Researcher: One loop glutamate on this target stands out, because arginines from two different helices of the binder hold it. The target is a GreA/GreB family elongation factor from Savagea, possibly one domain of it, and the binder is a 68-residue minibinder. These are the sequences.

Target: MDRIIQLTKEGKRELENELLILENDILKKSQQKVKQARGFCDFSEDPVYAQYLEESFEVREKIEKLKALLTQIEVIEPTNDGIAQLGTYVDILEDGESEVETYQLVHSLEADIERNKLSVDSPLGQQLLGRRVGDVFVFYDNEFEVKEIRIKSKA

Starting binder: SETRELFRMARRLLRRLMIAGPGSPEARTYAEEAERLFERLGEDRDSPEYRRFASAMRGIRDAIRRAR

Backbone model:
Amino acid sequence: MDRIIQLTKEGKRELENELLILENDILKKSQQKVKQARGFCDFSEDPVYAQYLEESFEVREKIEKLKALLTQIEVIEPTNDGIAQLGTYVDILEDGESEVETYQLVHSLEADIERNKLSVDSPLGQQLLGRRVGDVFVFYDNEFEVKEIRIKSKA
Amino acid sequence: SETRELFRMARRLLRRLMIAGPGSPEARTYAEEAERLFERLGEDRDSPEYRRFASAMRGIRDAIRRAR
């Protein structure tokens, strides 16, 4: 029935923080807008009041969906077995370059290109899954080598 | 140097394309920006960095075309 979603510890924590913000800040602000519009405009057919009600309902829906999502989450710890897997950090070296690029393989819910968190469902993530140090692959006419696989970020 | 900065910028865009995939909504935007940077690299077209970038851009353009 319920699918288990495997995230890193950081990924789950970020979703929990999002829920706290929704419940303790955003929902309260949306409810305040409804309260102010009701007391000011003698509501029910007022389009501003109706809009704020809809916004408040949408925030509540988002909260319930996030709560449900969080019940499906299992925090994973990758195995230190030399295989690129969910949660591992993978260094790849493009042919002709001297510096590696580091990506952490993550579930699509945690993907963040700017933080080098790479979805396992992305084209590059699919190339890296299951690889070992020393593996060579071609991606968009460029050759890459897997140089290192770690279970912890550097530094 | 300005040339080194341009290669780094172009390479960053190329990686975003590789991660997002050729069928993604942002693929066209990334490809257009990368092409603009590519055109500014002019006289450095003999460098190994330029040749690798040009090869990757050809591969990505072909992949975007096929995804349509």

Which residue is it, and what surrounds it?

Modeller: It is the target's E97. The binder's R11, on helix 1, and R52, on helix 3, both form salt bridges with it. R11 also pairs with the target's E94 and E101, and R15 on helix 1 shares those two. Beyond this acidic patch lies a greasier area: the binder's I19 meets Y103, I113 and L118, while M18 meets F139 and Y140. Structures and outcomes alike come from computation, not from measured binding.

Researcher: Trial 1 pairs R15M with R52N, against the starting design as the baseline. R15 bridges E94 and E101 and lies against F144; R52 bridges E97 and hydrogen-bonds to the backbone of G96. What is the consequence for binding?

Modeller: Decline, by prediction, so the starting design remains the baseline. The new interface isn't modelled reliably enough to read contacts from. Both substitutions remove a positive charge facing glutamates, which probably hurts, but the pair can't be split.

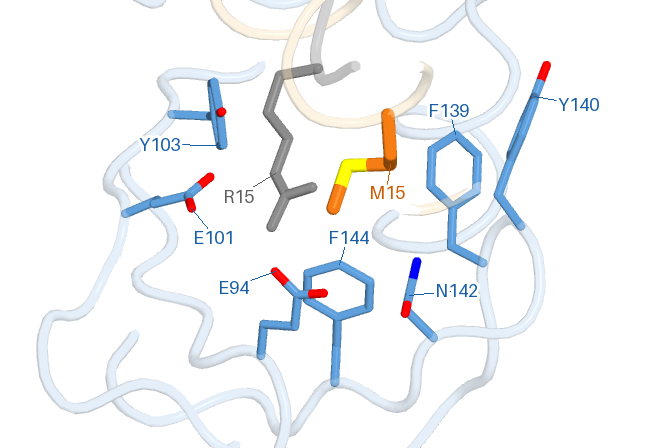
Close-up of R15M from trial 1, old side chain gray and new one orange, with target residues including E94, E101 and F144 in blue. Each close-up shows one of several predicted models, with close polar atoms joined by dashes; the text follows the consensus of the predictions, so the two can differ.

Researcher: Trial 2 is I19Q alone. I19, on helix 1, sits against Y103, I113 and L118 of the target. Would the variant be preferred over the baseline?

Modeller: No, the baseline is predicted to bind better, and it stays. No trustworthy contacts can be given for Q19. A likely reason is that glutamine is polar and its neighbours are mostly greasy, so it pays a cost unless it finds hydrogen-bond partners.

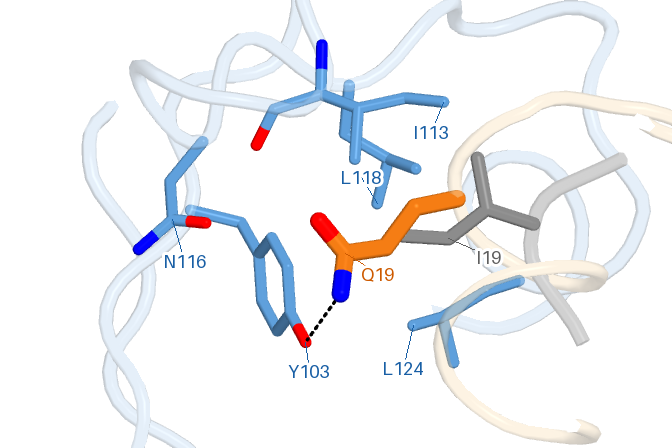
Close-up of I19Q from trial 2, with target residues Y103, I113, N116, L118 and L124.

Researcher: Trial 3 combines M18K and R52F. M18, on helix 1, touches F139 and Y140, and R52 has the E97 and G96 contacts already described. Is binding better afterwards, or not?

Modeller: Not. It's predicted to be worse, and the baseline is unchanged. The contacts of K18 and F52 are too uncertain to describe. The pair puts a charge beside aromatic rings and takes one away from an acid, and either could plausibly cost binding.

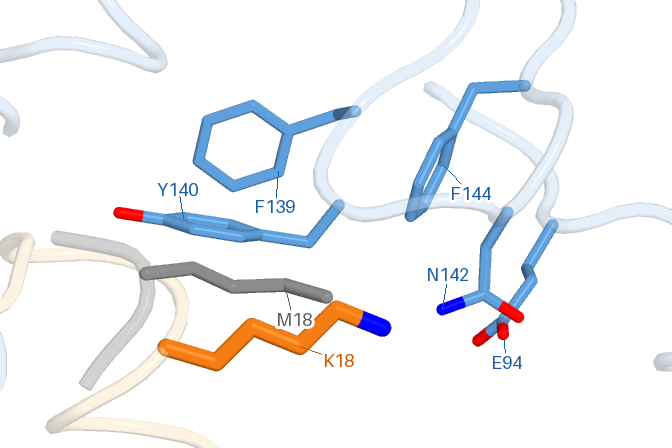
Close-up of M18K from trial 3, with target residues E94, F139, Y140, N142 and F144.

Researcher: Trial 4 is A63Y, on helix 3. A63 only grazes the target's Y140. Is this a gain-of-affinity substitution?

Modeller: No, predicted affinity falls, and A63 is kept. The model doesn't settle where Y63 goes. Two aromatic rings can stack well, so the size of the new side chain, at a spot where alanine already comes close, is the likelier problem.

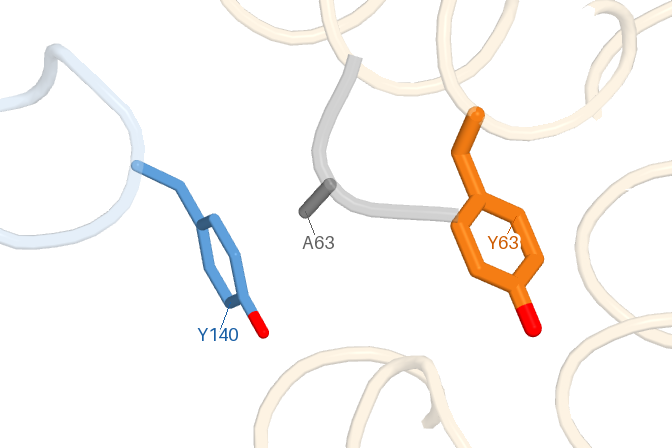
Close-up of A63Y from trial 4, laid onto the earlier design's pose, with target residue Y140.

Researcher: Trial 5 joins R12F and A56S. R12, on helix 1, has no steady contact with the target, and A56, on helix 3, lightly touches Y140 and N142. A verdict on the consequence?

Modeller: None: the prediction puts it about level with the baseline, which isn't replaced. F12 still has no steady contact. S56 hydrogen-bonds to N142 and to the backbone of Y140, and the binder's S55 gains a hydrogen bond to D141. Why these new bonds bring no overall gain isn't clear from the contacts; F12 may offset them.

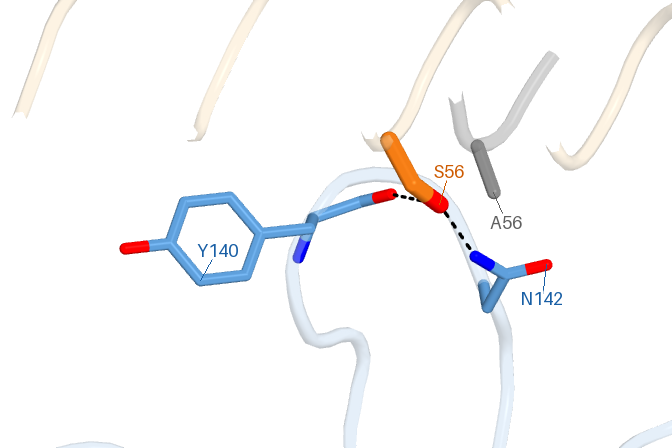
Close-up of A56S from trial 5, with target residues Y140 and N142.

Researcher: Trial 6 changes two helix 1 arginines, R11Q and R16H. R11 bridges E94, E97 and E101; R16 bridges E114 and lies against I113. Would this variant be preferred for engaging the target?

Modeller: No, the baseline is predicted to bind better and is retained. The new contacts can't be read with confidence. Glutamine is neutral and histidine mostly so, which probably weakens the pull towards the glutamates, though the two losses aren't separable here.

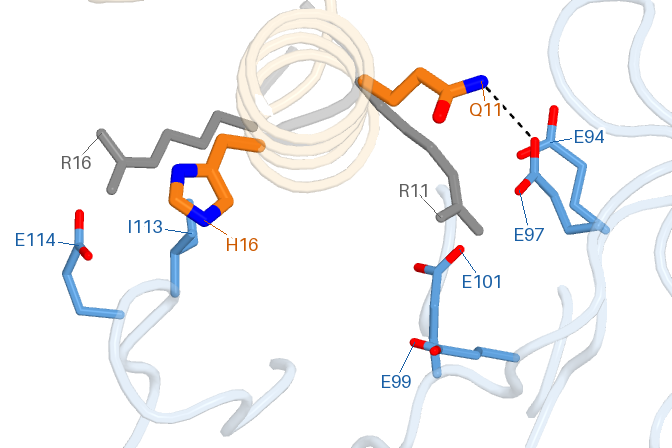
Close-up of R11Q and R16H from trial 6, with target residues E94, E97, E99, E101, I113 and E114.

Researcher: Trial 7 is R15V on its own, replacing the arginine that bridges E94 and E101 and touches F144. Is binding better, or not?

Modeller: It's worse, according to the prediction, and R15 stays in the baseline. V15 has no dependable placement. With nothing else altered, the drop belongs to this position: valine is greasy enough for F144 but can't answer the two acids.

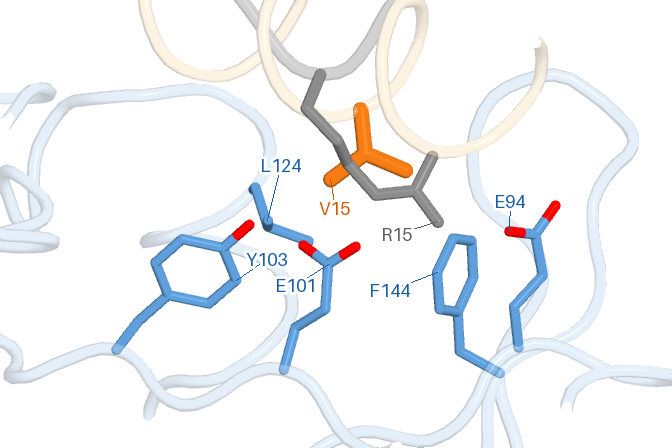
Close-up of R15V from trial 7, with target residues E94, E101, Y103, L124 and F144.

Researcher: Trial 8 is R11Y alone, at the residue that bridges E94, E97 and E101. Does affinity improve?

Modeller: No, it is predicted to drop, and the baseline holds. The contacts of Y11 remain unresolved. Tyrosine can hydrogen-bond, but it carries no positive charge, and that is the probable shortfall among three glutamates.

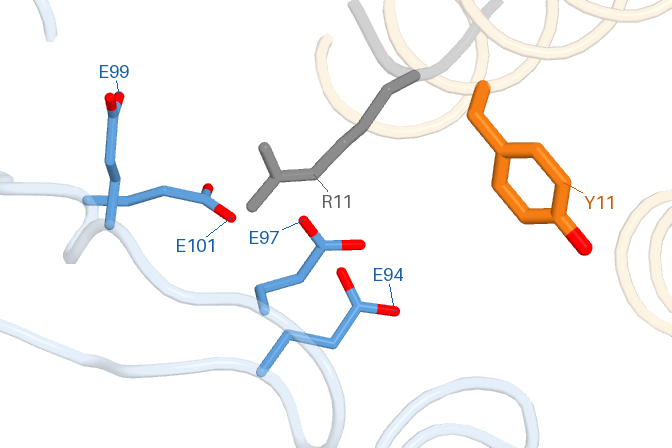
Close-up of R11Y from trial 8, with target residues E94, E97, E99 and E101.

Researcher: Trial 9 puts R15N together with G21V. R15 has its E94 and E101 bridges; G21, in the loop after helix 1, only brushes P123. In one word?

Modeller: Decline, again as a prediction, and neither substitution is carried forward. The interface is too uncertain to describe. Asparagine is shorter than arginine and uncharged, a plausible cause, but V21 could contribute too.

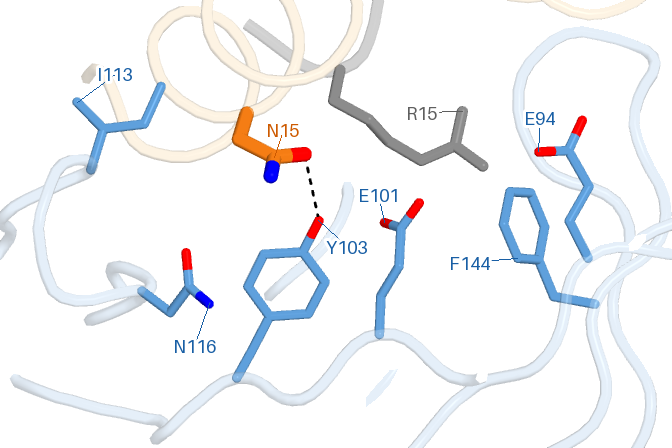
Close-up of R15N from trial 9, with target residues E94, E101, Y103, I113, N116 and F144.

Researcher: Trial 10 pairs R11Q with R52H, changing both of the arginines that hold E97. R52 also bonds to the backbone of G96. Would it be preferred over the baseline?

Modeller: No, the prediction favors the baseline, which stands. Neither new side chain can be placed with confidence. Weakening the positive charge on both sides of E97 probably matters, though the trial doesn't say which side matters more.

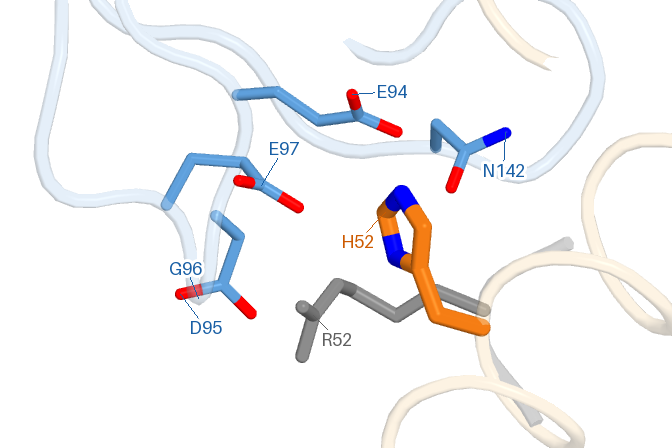
Close-up of R52H from trial 10, laid onto the earlier design's pose, with target residues E94, D95, G96, E97 and N142.

Researcher: Trial 11 is R15N with P22T. R15 is the E94 and E101 partner, and P22, in the loop, lightly touches Y140. Better or not?

Modeller: Not better; predicted binding is worse, and the baseline stays put. No contacts can be given reliably. Asparagine's missing charge is again a reasonable suspect, with T22 as a possible second contributor.

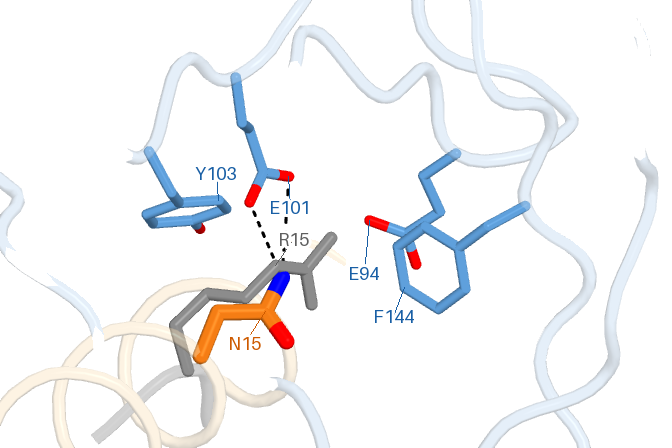
Close-up of R15N from trial 11, with target residues E94, E101, Y103 and F144.

Researcher: Trial 12 is P22W alone, at that same light contact with Y140. Is it a gain-of-affinity substitution?

Modeller: No, it is expected to reduce affinity, so P22 remains. How W22 would sit is unresolved. Tryptophan is far bulkier than proline, and the loop may have to shift to make room.

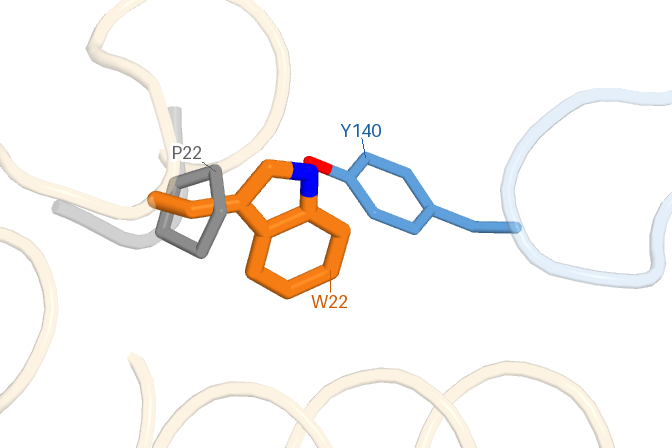
Close-up of P22W from trial 12, laid onto the earlier design's pose, with target residue Y140.

Researcher: Trial 13 combines D44F, in a loop, and M57Y, on helix 3. Neither D44 nor M57 has a steady contact with the target. The consequence?

Modeller: Improvement, by prediction. Both substitutions enter the baseline. F44 and Y57 still make no steady contact with the target, so the contacts don't explain the gain, and it can't be divided between them.

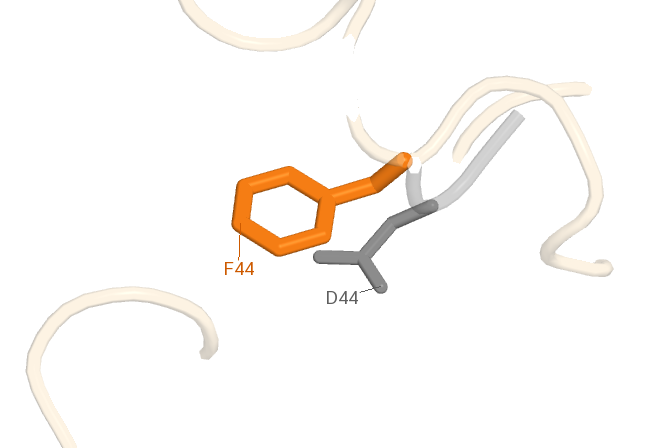
Close-up of D44F from trial 13, where no target residue is close enough to be drawn.

Researcher: Trial 14 is A56S by itself, on the baseline that now has F44 and Y57. A56 lightly touches Y140 and N142. Would the variant be preferred?

Modeller: Yes, it is predicted to bind far better, and S56 joins the baseline. S56 hydrogen-bonds to the target's E94, and its backbone bonds to N142. A small polar side chain probably suits this spot because alanine's has nothing to offer an acid. In trial 5 the same substitution came with R12F, on an earlier baseline and with different bonds, so the setting seems to matter.

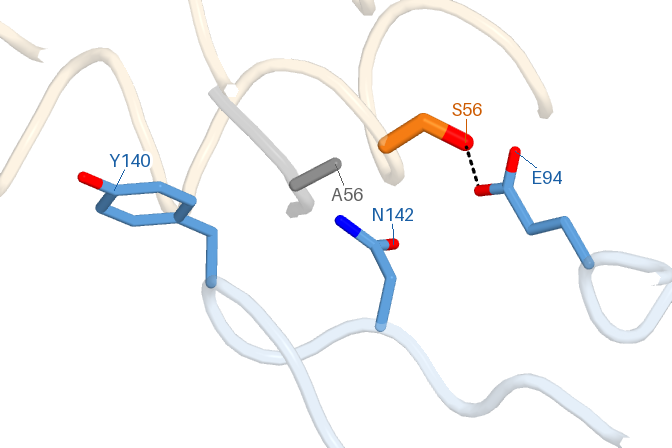
Close-up of A56S from trial 14, with target residues E94, Y140 and N142.

Researcher: Trial 15 brings I19Q back, with A34I. I19 now touches Y103, I113, L118 and L124; A34, on helix 2, has no steady contact with the target. Is binding better, or not?

Modeller: Better, yes, as predicted, and both are carried forward. Q19 keeps Y103, I113 and L118, and adds hydrogen bonds to N116 and to the backbone of I113. M18 turns from Y140 towards F139 and F144, and P22 settles against Y140, while R8 loses a salt bridge with E99 and R15 loses its contact with F144. I34 touches nothing steadily. Q19's new bonds may repay the cost of its polarity, but I19Q lost when tried alone on the starting design, so A34I or the changed baseline may be what helps.

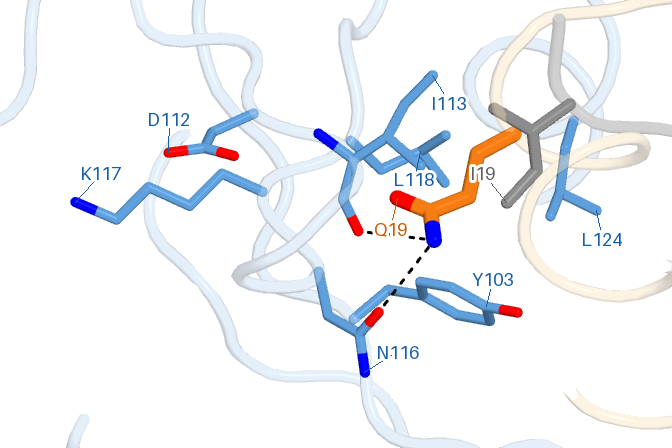
Close-up of I19Q from trial 15, with target residues Y103, D112, I113, N116, K117, L118 and L124.

Researcher: Trial 16 is R12W with E49R. Neither R12, on helix 1, nor E49, on helix 3, has a steady contact with the target. Does affinity improve?

Modeller: No, it is predicted to fall by a wide margin, and the baseline stays. W12 only skims E114, and R49 reaches nothing steadily. R15 regains F144 and R52 bonds to the backbone of G96, but Q19 loses Y103 and its bond to the I113 backbone, and M18 loses F144. Those losses fit the decline, without showing which substitution causes it.

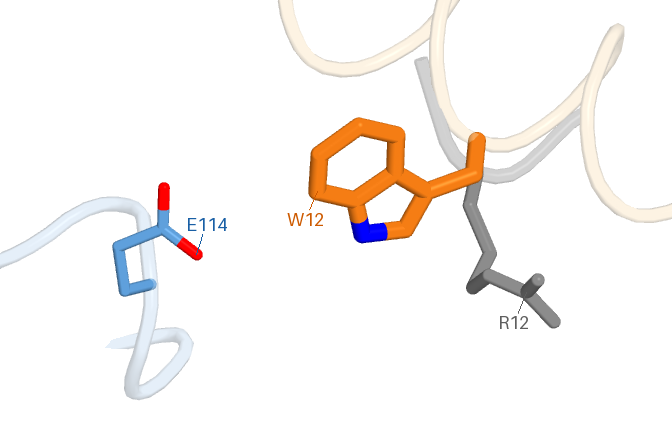
Close-up of R12W from trial 16, with target residue E114.

Researcher: Trial 17 is E49R with G59A, both on helix 3. E49 has no steady contact, and G59 lightly touches Y140 and D141. One word?

Modeller: Decline, the prediction says, and the baseline is kept. R49 does form a salt bridge with E97, and A59 rests against Y140, but R52 loses its own bridge to E97 and S56 its bond to E94. One arginine may simply be displacing another at E97, for no net gain in charge pairing.

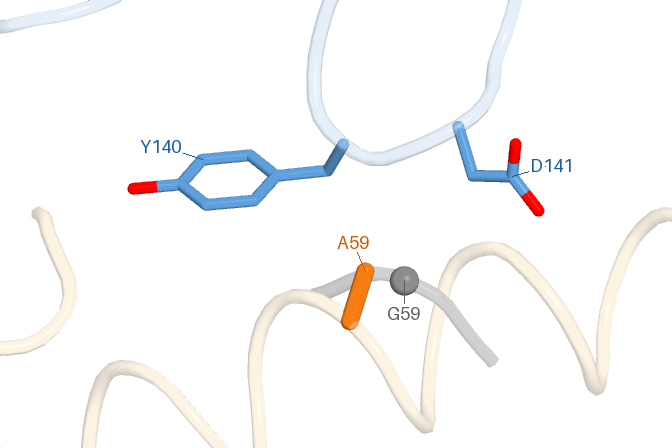
Close-up of G59A from trial 17, with target residues Y140 and D141.

Researcher: So which design is the overall best?

Modeller: The one from trial 15, predicted to be far better than the start. It carries I19Q, A34I, D44F, A56S and M57Y.

Final binder: SETRELFRMARRLLRRLMQAGPGSPEARTYAEEIERLFERLGEFRDSPEYRRFASSYRGIRDAIRRAR

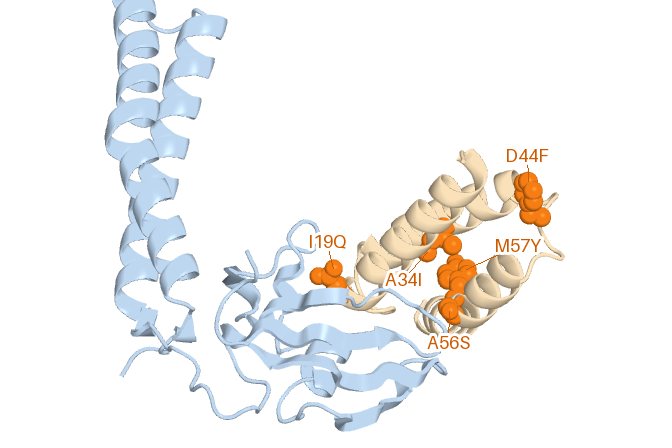
The whole final complex, target pale blue and binder pale orange, with the side chains that differ from the start as orange spheres.

Researcher: What does this target want from a binder, then?

Modeller: Above all, the predictions favor positive charge against its glutamates. R11 and R15 carry that role on helix 1, and R11Y and R15V each lose as single substitutions. R52, facing E97 and G96, and R16, facing E114, look similar, but they were only ever changed alongside something else. Lysine is untested at all four.

Position 56 favors a small polar side chain: serine, close to E94 and N142, gives the clearest gain of any single substitution. Position 19 sits among Y103, I113 and L118, and takes isoleucine, or glutamine when it can also bond to N116 and the I113 backbone; that second option is proven only in company with A34I. Position 18 suits a greasy side chain near F139 and F144, though M18K was never tried alone.

Around Y140, the predictions favor compact residues: P22 and A63 do better than tryptophan and tyrosine there, while I60 keeps its contact throughout. It also seems wise to avoid a further arginine at position 49, since E49R loses in both pairings, though never tested alone. And D44F with M57Y is a reminder that a predicted gain can come from residues that never touch the target, for reasons the contacts don't reveal.